Biochemist: What is the target?

Structural biologist: Holo-[acyl-carrier-protein] synthase from Facklamia, possibly just one domain of it. The site spans helices, a strand and loops, and mixes hydrophobic and charged side chains.

Biochemist: The target sequence is: MEIGIDIVEIDRIAKALDRHKAFPNKILSDQELRVFDKYPFQRQLIYLAGRFSAKEAYAKAIGKGIGRLRFTDLTILNDPMGRPKLVEGPIVEAVKISISHSHAYATAMVVIDCEQEIIDQAYLKFINQS

The starting 73-residue minibinder is: MSFFERLKKYPKGEEIMEIFEWFGGLLIKGKKLEDASEEEKLEIFIRVAFNFGLEEIEKELEEELEKVKKENQ

Computed backbone of the complex, before any changes:
Amino acid sequence: MEIGIDIVEIDRIAKALDRHKAFPNKILSDQELRVFDKYPFQRQLIYLAGRFSAKEAYAKAIGKGIGRLRFTDLTILNDPMGRPKLVEGPIVEAVKISISHSHAYATAMVVIDCEQEIIDQAYLKFINQS
Amino acid sequence: MSFFERLKKYPKGEEIMEIFEWFGGLLIKGKKLEDASEEEKLEIFIRVAFNFGLEEIEKELEEELEKVKKENQ
């Protein structure tokens, strides 16, 4: 079992979005962009900060250092109950995601509940198919 | 010559510099990017280059990181 946690200042995400209109395209997959594009700005900001933090937490849980994993390789969508679920990535099964925010921060935790050997094999298979 | 000064040789060099500054700032944890070691900065910048599809810059940074690691041995 591997775990990753991340925290990001929402203000830093807001500044990035204001300065670089293409910033969401570098963080969000196409499926996530379709959800993002329908939101008003304040919700877009929270969504982007939460997804950024969750993807950083996932990368930490995978444990590959500099790695060959793009933010856009990962897709996190909400289920009907509003819970975040990873639907695209090197390993999707056995992944649990929690995302929370305050007025100032977004934070996420990712648990990958399987053996490291399985994680490593899935990761290698994923980057070799690119 | 600093990494940022070398970016001026690329088309849109100033725009690329800004991407590395703010995106690198998002990736660095617990400190400002300017306070990171040379090795840490290079690792962060490789991630930025990779995520933005800046292949020539990524290769240049990877070569520089290898040189820095040898100097630190």

Structural biologist: All the structures and outcomes here come from computation, not from measurement. Mutated positions always belong to the binder, and the residues they touch belong to the target. The starting design is our first reference.

Biochemist: What about leucine in place of Phe20 and tryptophan in place of Phe23?

Structural biologist: Phe20 has no steady contact, while binder Phe23 rests on target Phe23, Ile27 and Phe71. The mutant is predicted to bind worse. Its placement is uncertain, so the contacts offer no explanation.

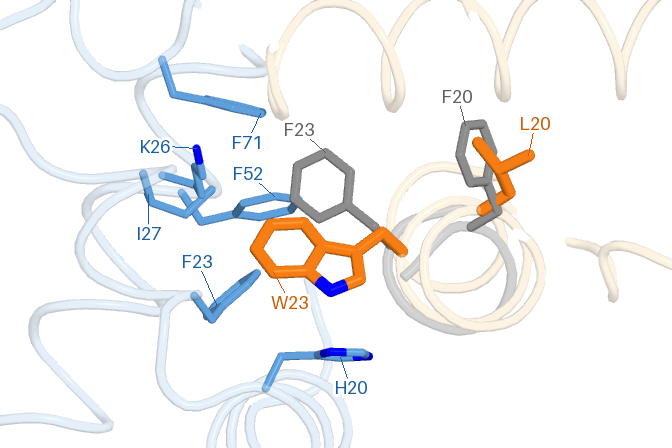
Leucine in place of Phe20 and tryptophan in place of Phe23 near target Phe23, Ile27 and Phe71, with old side chains gray, new ones orange and target residues blue. In every panel, a dashed line is a polar contact in that particular model; the discussion ignores those that don't recur across predictions.

Biochemist: And aspartate in place of Glu18, leucine in place of Gly25, arginine in place of Phe52 and isoleucine in place of Glu58?

Structural biologist: Glu18 grazes His20, Gly25's backbone hydrogen-bonds to Arg12, Phe52 lies against Lys26, and Glu58 pairs with Arg68. Predicted binding is far worse, with no reliable pose. Arginine beside Lys26 may be repelled, but no mutation is isolated.

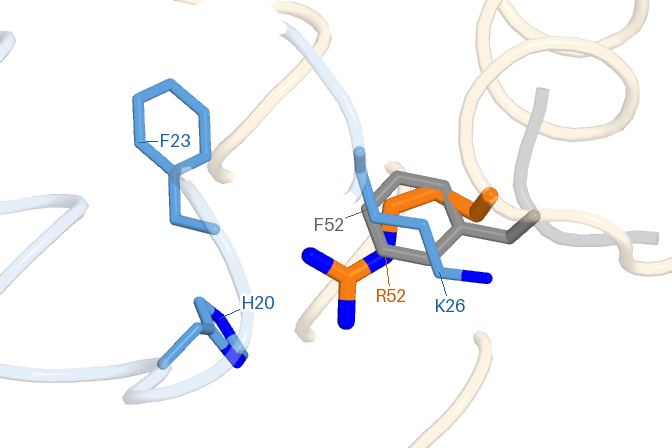
Arginine in place of binder Phe52, with target His20, Phe23 and Lys26.

Biochemist: Tyrosine in place of Lys29, with phenylalanine in place of Asn51?

Structural biologist: Lys29 forms salt bridges with Asp6 and Glu56, and Asn51 touches Phe71 and hydrogen-bonds to its backbone. This pair is predicted to bind far worse. No dependable complex emerges, perhaps because the rings cannot reproduce those polar links.

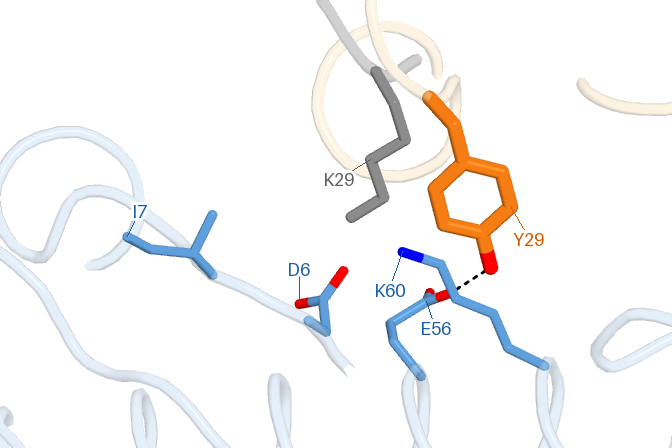
Tyrosine in place of Lys29, with target Asp6, Ile7, Glu56 and Lys60.

Biochemist: How about isoleucine in place of Trp22 and methionine in place of Leu26?

Structural biologist: Trp22 covers Ala16, His20 and Phe23, hydrogen-bonding to the histidine. Leu26 sits among Arg12, Ile13, Phe23 and Phe52. The mutant is predicted to bind better and becomes the reference. Ile22 meets Ala16 and Arg19, while Met26 keeps leucine's partners. Binder Glu18 settles against His20 and Lys29 bonds to Ile7's backbone, though Gly25 releases Arg12. A smaller residue beside a flexible one may seat the helix more comfortably.

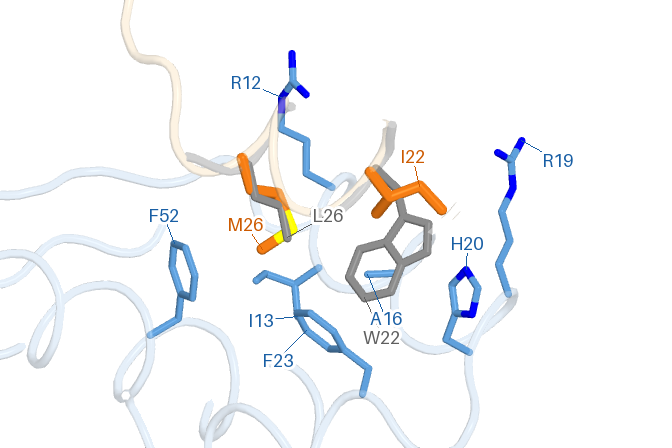
Isoleucine in place of Trp22 and methionine in place of Leu26, with target Ile13, Ala16, Arg19, Phe23 and Phe52.

Biochemist: Phenylalanine in place of Glu15, glutamine in place of Glu18, arginine in place of Glu43 and glutamate in place of Phe50?

Structural biologist: Glu15 brushes His20, Glu18 contacts Arg19 and His20, Glu43 touches Ile66, and Phe50 lies along the loop from Gly67 to Arg70. The prediction is worse binding. The pose changes and none of the new residues holds a steady contact, possibly because several footholds vanish together.

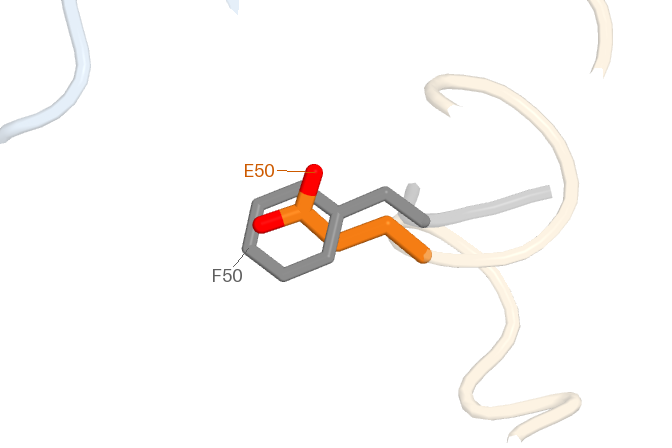
Glutamate in place of Phe50 in the superimposed designs, with no target residue near enough to draw.

Biochemist: Alanine in place of Met26, lysine in place of Arg47, aspartate in place of Phe50 and glutamate in place of Asn51?

Structural biologist: Met26 occupies the Ile13 and Phe52 patch, Arg47 pairs with Glu56 and touches Ile66 and Gly67, Phe50 covers the loop, and Asn51 holds Phe71. Binding is predicted to be far worse. The binder finds no clear position, plausibly because so much hydrophobic surface is removed.

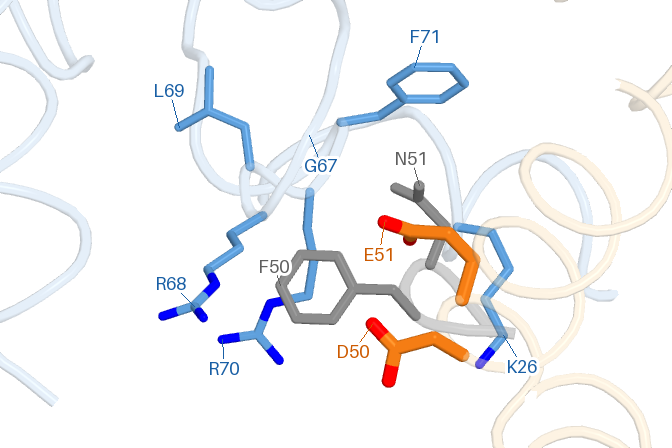
Aspartate in place of Phe50 and glutamate in place of Asn51, with target Lys26 and Gly67 through Phe71.

Biochemist: What does valine in place of Ile57 do?

Structural biologist: Ile57, in the fourth helix, has no steady target contact. The mutant is predicted to bind better, making it the reference. Val57 also stays off the target, but binder Ile46 now reaches Ile66. The helices may settle differently, an indirect effect at most.

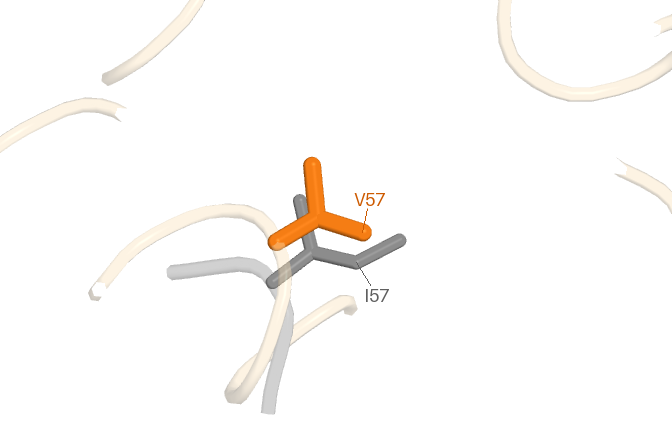
Valine in place of Ile57, with no target residue near enough to draw.

Biochemist: Tryptophan in place of Phe23, with methionine in place of Leu54?

Structural biologist: Binder Phe23 nestles among target Phe23, Ile27, Phe52 and Phe71, while Leu54, in a loop, has no lasting contact. These are predicted to bind far worse. Trp23 adds Lys26 and Met54 gains nothing, while binder Glu43 leaves Ile66 and Asn51 stops packing against Phe71. That hardly explains so large a drop.

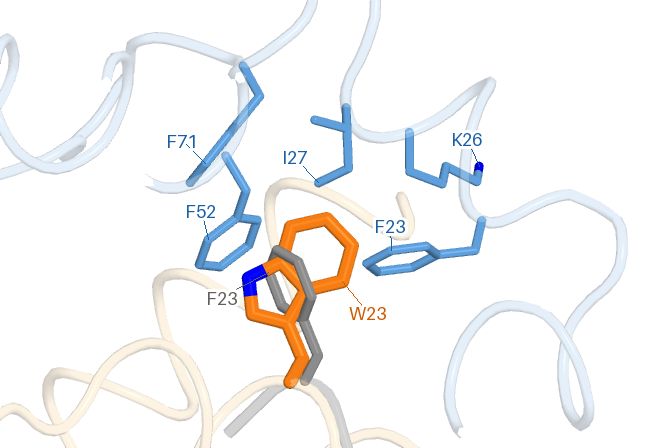
Tryptophan in place of binder Phe23, with target Phe23, Lys26, Ile27, Phe52 and Phe71.

Biochemist: And arginine in place of Tyr10, tryptophan in place of Phe23, leucine in place of Ile44 and tryptophan in place of Leu65?

Structural biologist: Tyr10 and Ile44 make no steady contact, Phe23 fills the same hydrophobic patch, and Leu65 just skims Ile66. Predicted binding is better, and all four enter the reference. Trp23 again adds Lys26, and Trp65 rests on Ile66. Arg10 and Leu44 stay off the target. Binder Gly25 regains Arg12, Arg47 touches Ile66, and Asn51 trades its Phe71 packing for a bond to Lys26's backbone. Covering Ile66 may help, while Trp23's value seems to depend on its companions.

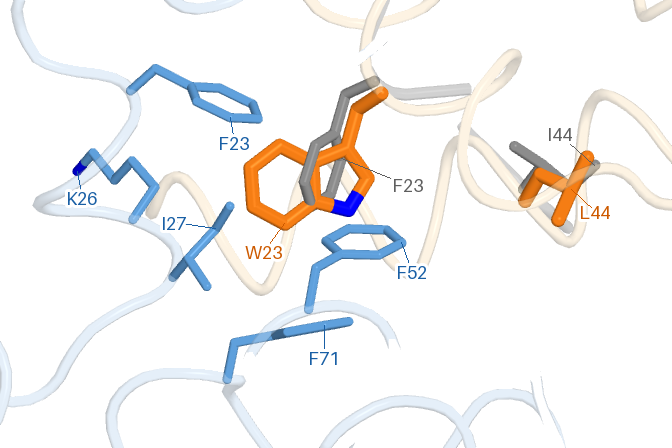
Tryptophan in place of binder Phe23 and leucine in place of Ile44, with target Phe23, Lys26, Ile27, Phe52 and Phe71.

Biochemist: Phenylalanine in place of Trp23, leucine in place of Met26, glutamine in place of Asn51 and leucine in place of Trp65?

Structural biologist: Trp23 and Met26 share the hydrophobic patch, reaching out to Lys26 and Val8 respectively. Asn51 bonds to the Lys26 and Phe71 backbones, and Trp65 covers Ile66. The mutant is predicted to bind far worse. Gln51 bonds to the Leu69 and Phe71 backbones, but those Lys26 and Val8 contacts disappear, and binder Leu65, Ile46 and Arg47 all miss Ile66. Thinner packing is a likely cause.

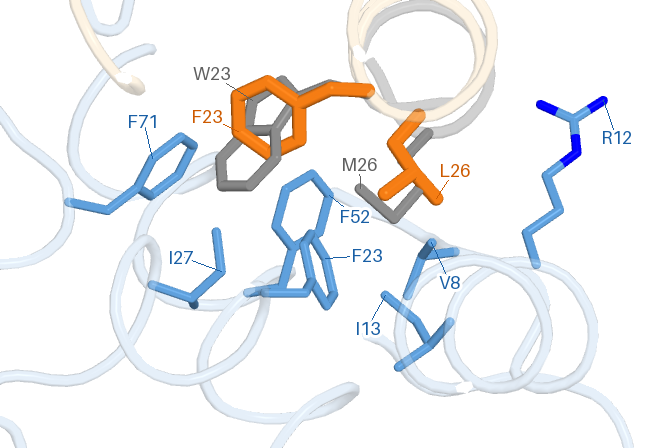
Phenylalanine in place of Trp23 and leucine in place of Met26, with target Val8, Ile13, Phe23, Ile27 and Phe52.

Biochemist: Aspartate in place of Glu18, phenylalanine in place of Leu27, arginine in place of Glu43 and tyrosine in place of Ile46?

Structural biologist: Glu18 engages Arg19 and His20, Leu27 touches Phe52, and Glu43 and Ile46 lean on Ile66. Far worse binding is predicted. Asp18, Arg43 and Tyr46 keep those partners, and the tyrosine adds a hydrogen bond to Arg68. However, Phe27 loses contact, as do binder Gly25 with Arg12 and Arg47 with Ile66. Bulkier residues may disturb the fit.

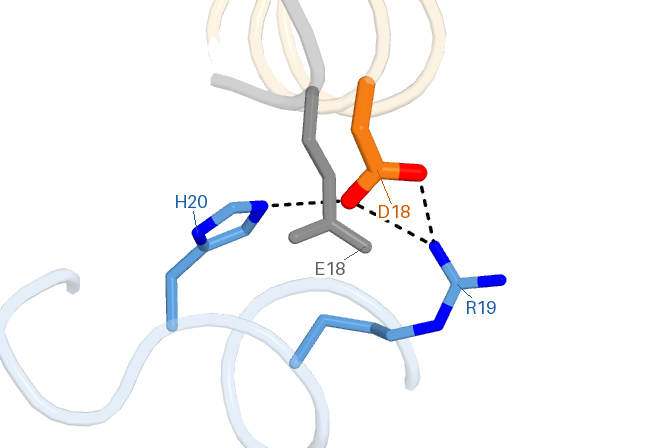
Aspartate in place of Glu18, with target Arg19 and His20.

Biochemist: Isoleucine in place of Arg47, with alanine in place of Phe50?

Structural biologist: Arg47 pairs with Glu56 and touches Ile66, and Phe50 spreads over Arg68, Leu69 and Arg70. This mutant is predicted to bind far worse. Its pose is unresolved, probably because a salt bridge and a broad ring go together.

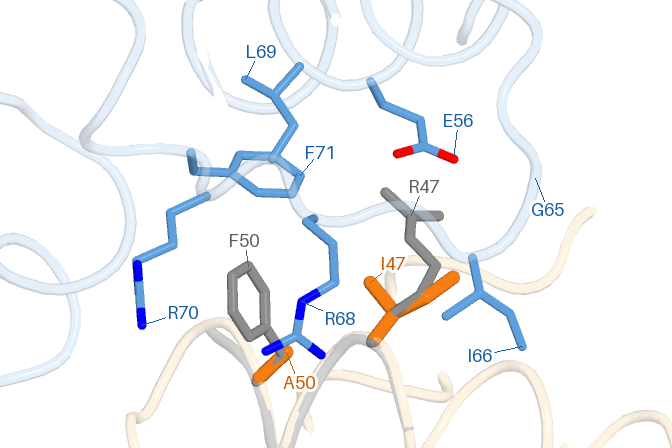
Isoleucine in place of Arg47 and alanine in place of Phe50, overlaid on the reference pose with target Glu56, Ile66 and Arg68 through Phe71.

Biochemist: What about tryptophan in place of Arg47, alone?

Structural biologist: That replaces the same Glu56 and Ile66 contacts. Predicted binding is far worse, without a trustworthy pose. Arginine seems to matter in itself, offering a slender stem to Ile66 and a positive tip to Glu56.

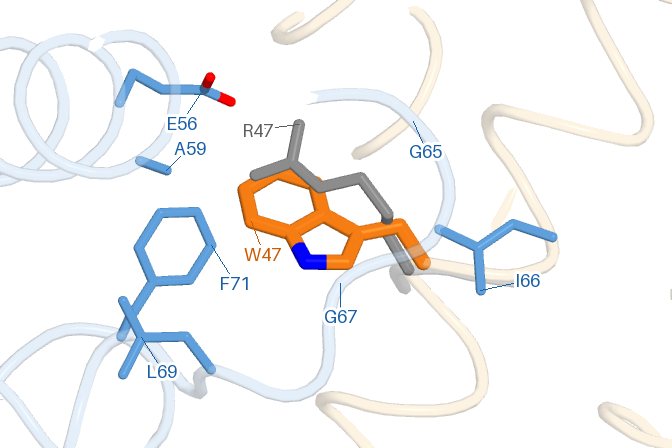
Tryptophan in place of Arg47, with target Glu56, Ala59, Ile66 and Leu69.

Biochemist: Valine in place of Ile22?

Structural biologist: Ile22 sits against Ala16 and Arg19. The mutant is predicted to bind worse. Val22 keeps Ala16 but swaps Arg19 for Phe23. Binder Met26 shifts from Val8 toward Ala16, and Glu18 loses its bond to His20. Valine may be too short to keep the helix in position.

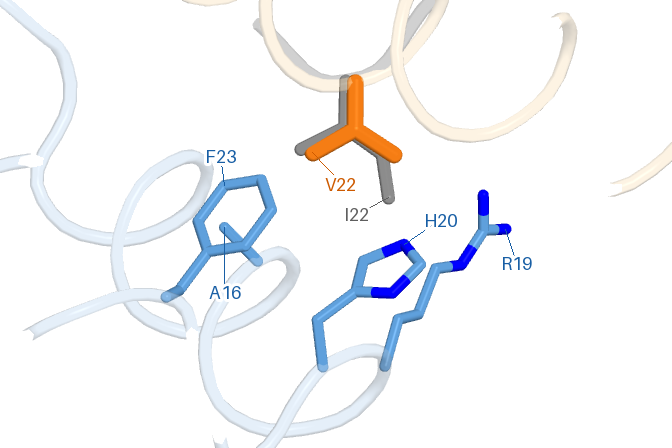
Valine in place of Ile22, with target Ala16, Arg19, His20 and Phe23.

Biochemist: Alanine in place of Met26, by itself?

Structural biologist: Met26 reaches Val8, Arg12, Ile13, Phe23 and Phe52. The prediction is far worse binding. Ala26 retains only Phe52, and binder Trp23 loses that residue, although Arg12 finds new backbone partners. Alanine probably leaves a hydrophobic hollow unfilled.

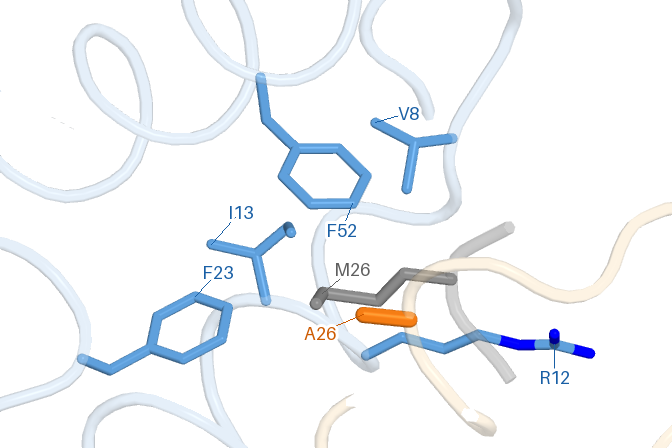
Alanine in place of Met26, with target Val8, Arg12, Ile13, Phe23 and Phe52.

Biochemist: Arginine in place of Glu18, tyrosine in place of Leu27, tyrosine in place of Phe52 and isoleucine in place of Glu58?

Structural biologist: Glu18 holds Arg19 and His20, Leu27 meets target Phe52, binder Phe52 touches Lys26, and Glu58 pairs with Arg68. Together they are predicted to bind far worse. No convincing pose remains. Losing acids that face arginines could contribute, as could crowding.

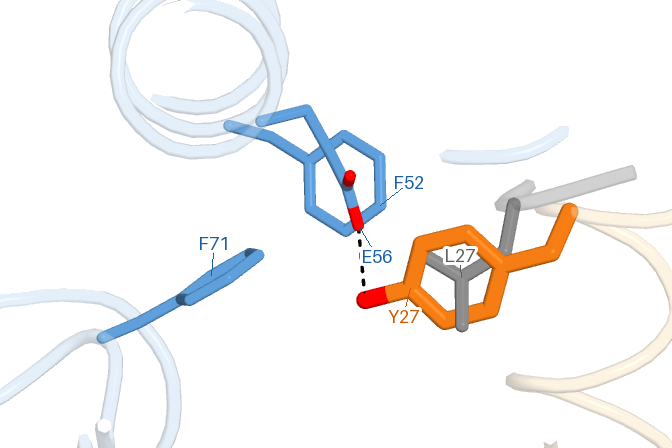
Tyrosine in place of Leu27, with target Phe52, Glu56 and Phe71.

Biochemist: Glutamate in place of Phe50, on its own?

Structural biologist: Phe50 covers Arg68, Leu69 and Arg70, its backbone bonding to Arg70. Binding is predicted to be far worse, and the placement is unclear. Despite its arginines, this loop apparently prefers a flat nonpolar surface to an opposite charge.

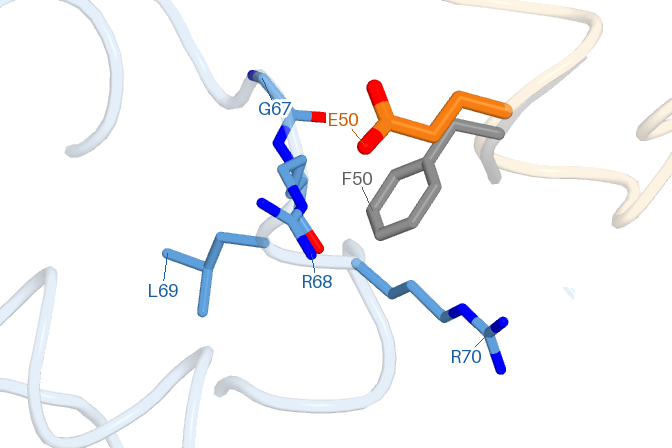
Glutamate in place of Phe50, with target Gly67 through Arg70.

Biochemist: Leucine in place of Phe20, with tryptophan in place of Glu62?

Structural biologist: Phe20 has no steady contact, and Glu62 forms a salt bridge with Arg68. The mutant is predicted to bind better and takes over as the reference. Leu20 stays off the target, while Trp62 lands on Ile66. Binder Ile19, Ile22 and Phe52 gain His20, Lys15 and Ala22 respectively, though Asn51 releases Lys26. Burying Ile66 may outweigh the salt bridge, but Leu20 could contribute indirectly.

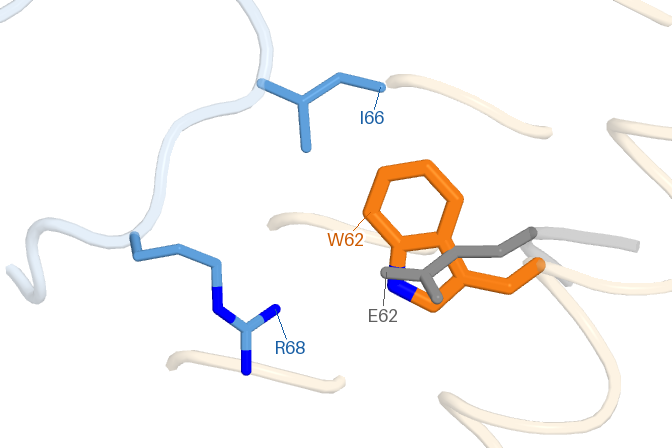
Tryptophan in place of Glu62, with target Ile66 and Arg68.

Biochemist: Tyrosine in place of Ile22, with aspartate in place of Glu58?

Structural biologist: Ile22 fits among Lys15, Ala16, Arg19 and Phe23, and Glu58 pairs with Arg68. This combination is predicted to bind far worse. There is no secure pose to inspect. Tyrosine may be too bulky, or aspartate too short.

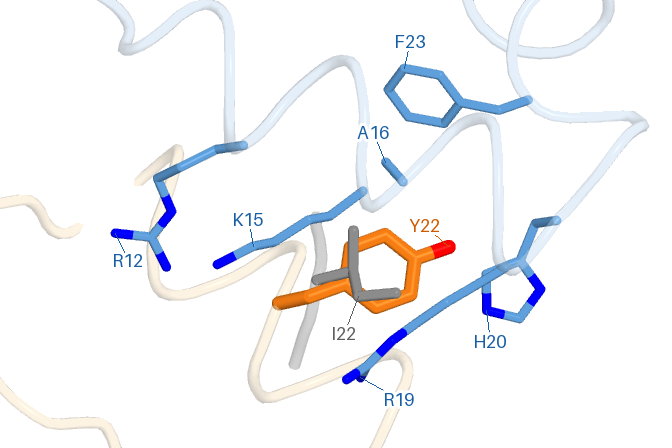
Tyrosine in place of Ile22, with target Lys15, Ala16, Arg19, His20 and Phe23.

Biochemist: Which design comes out best overall?

Structural biologist: The reference carrying Arg10, Leu20, Ile22, Trp23, Met26, Leu44, Val57, Trp62 and Trp65. It is predicted to bind far better than the start, with a confidently modelled interface.

Its sequence is: MSFFERLKKRPKGEEIMEILEIWGGMLIKGKKLEDASEEEKLELFIRVAFNFGLEEVEKELWEEWEKVKKENQ

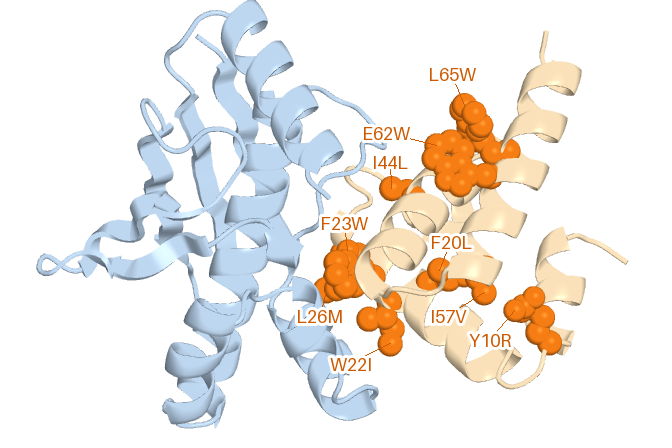
The whole final complex, with the target pale blue, the binder pale orange and side chains that differ from the start as orange spheres.

Biochemist: So what does this target want from a binder?

Structural biologist: The predictions favor a second helix that fills the hydrophobic patch around target Ile13, Phe23, Ile27 and Phe52. That means a long nonpolar residue at binder position 26, an aromatic at 23, and isoleucine at 22 beside Ala16. From the third helix, they favor Arg47 for Glu56 and Phe50 for the loop from Arg68 to Arg70.

With less certainty, since these changed only in combination, they favor hydrophobic cover over target Ile66, as from Trp62, and keeping the binder's polar links: Glu18 to Arg19, Lys29 to Asp6, Asn51 to Phe71's backbone and Glu58 to Arg68.

They argue against shrinking positions 22 or 26, putting a hydrophobic residue at 47, or placing an acid at 50. Positions off the interface can matter too, and a mutation such as tryptophan at 23 needs judging alongside its companions.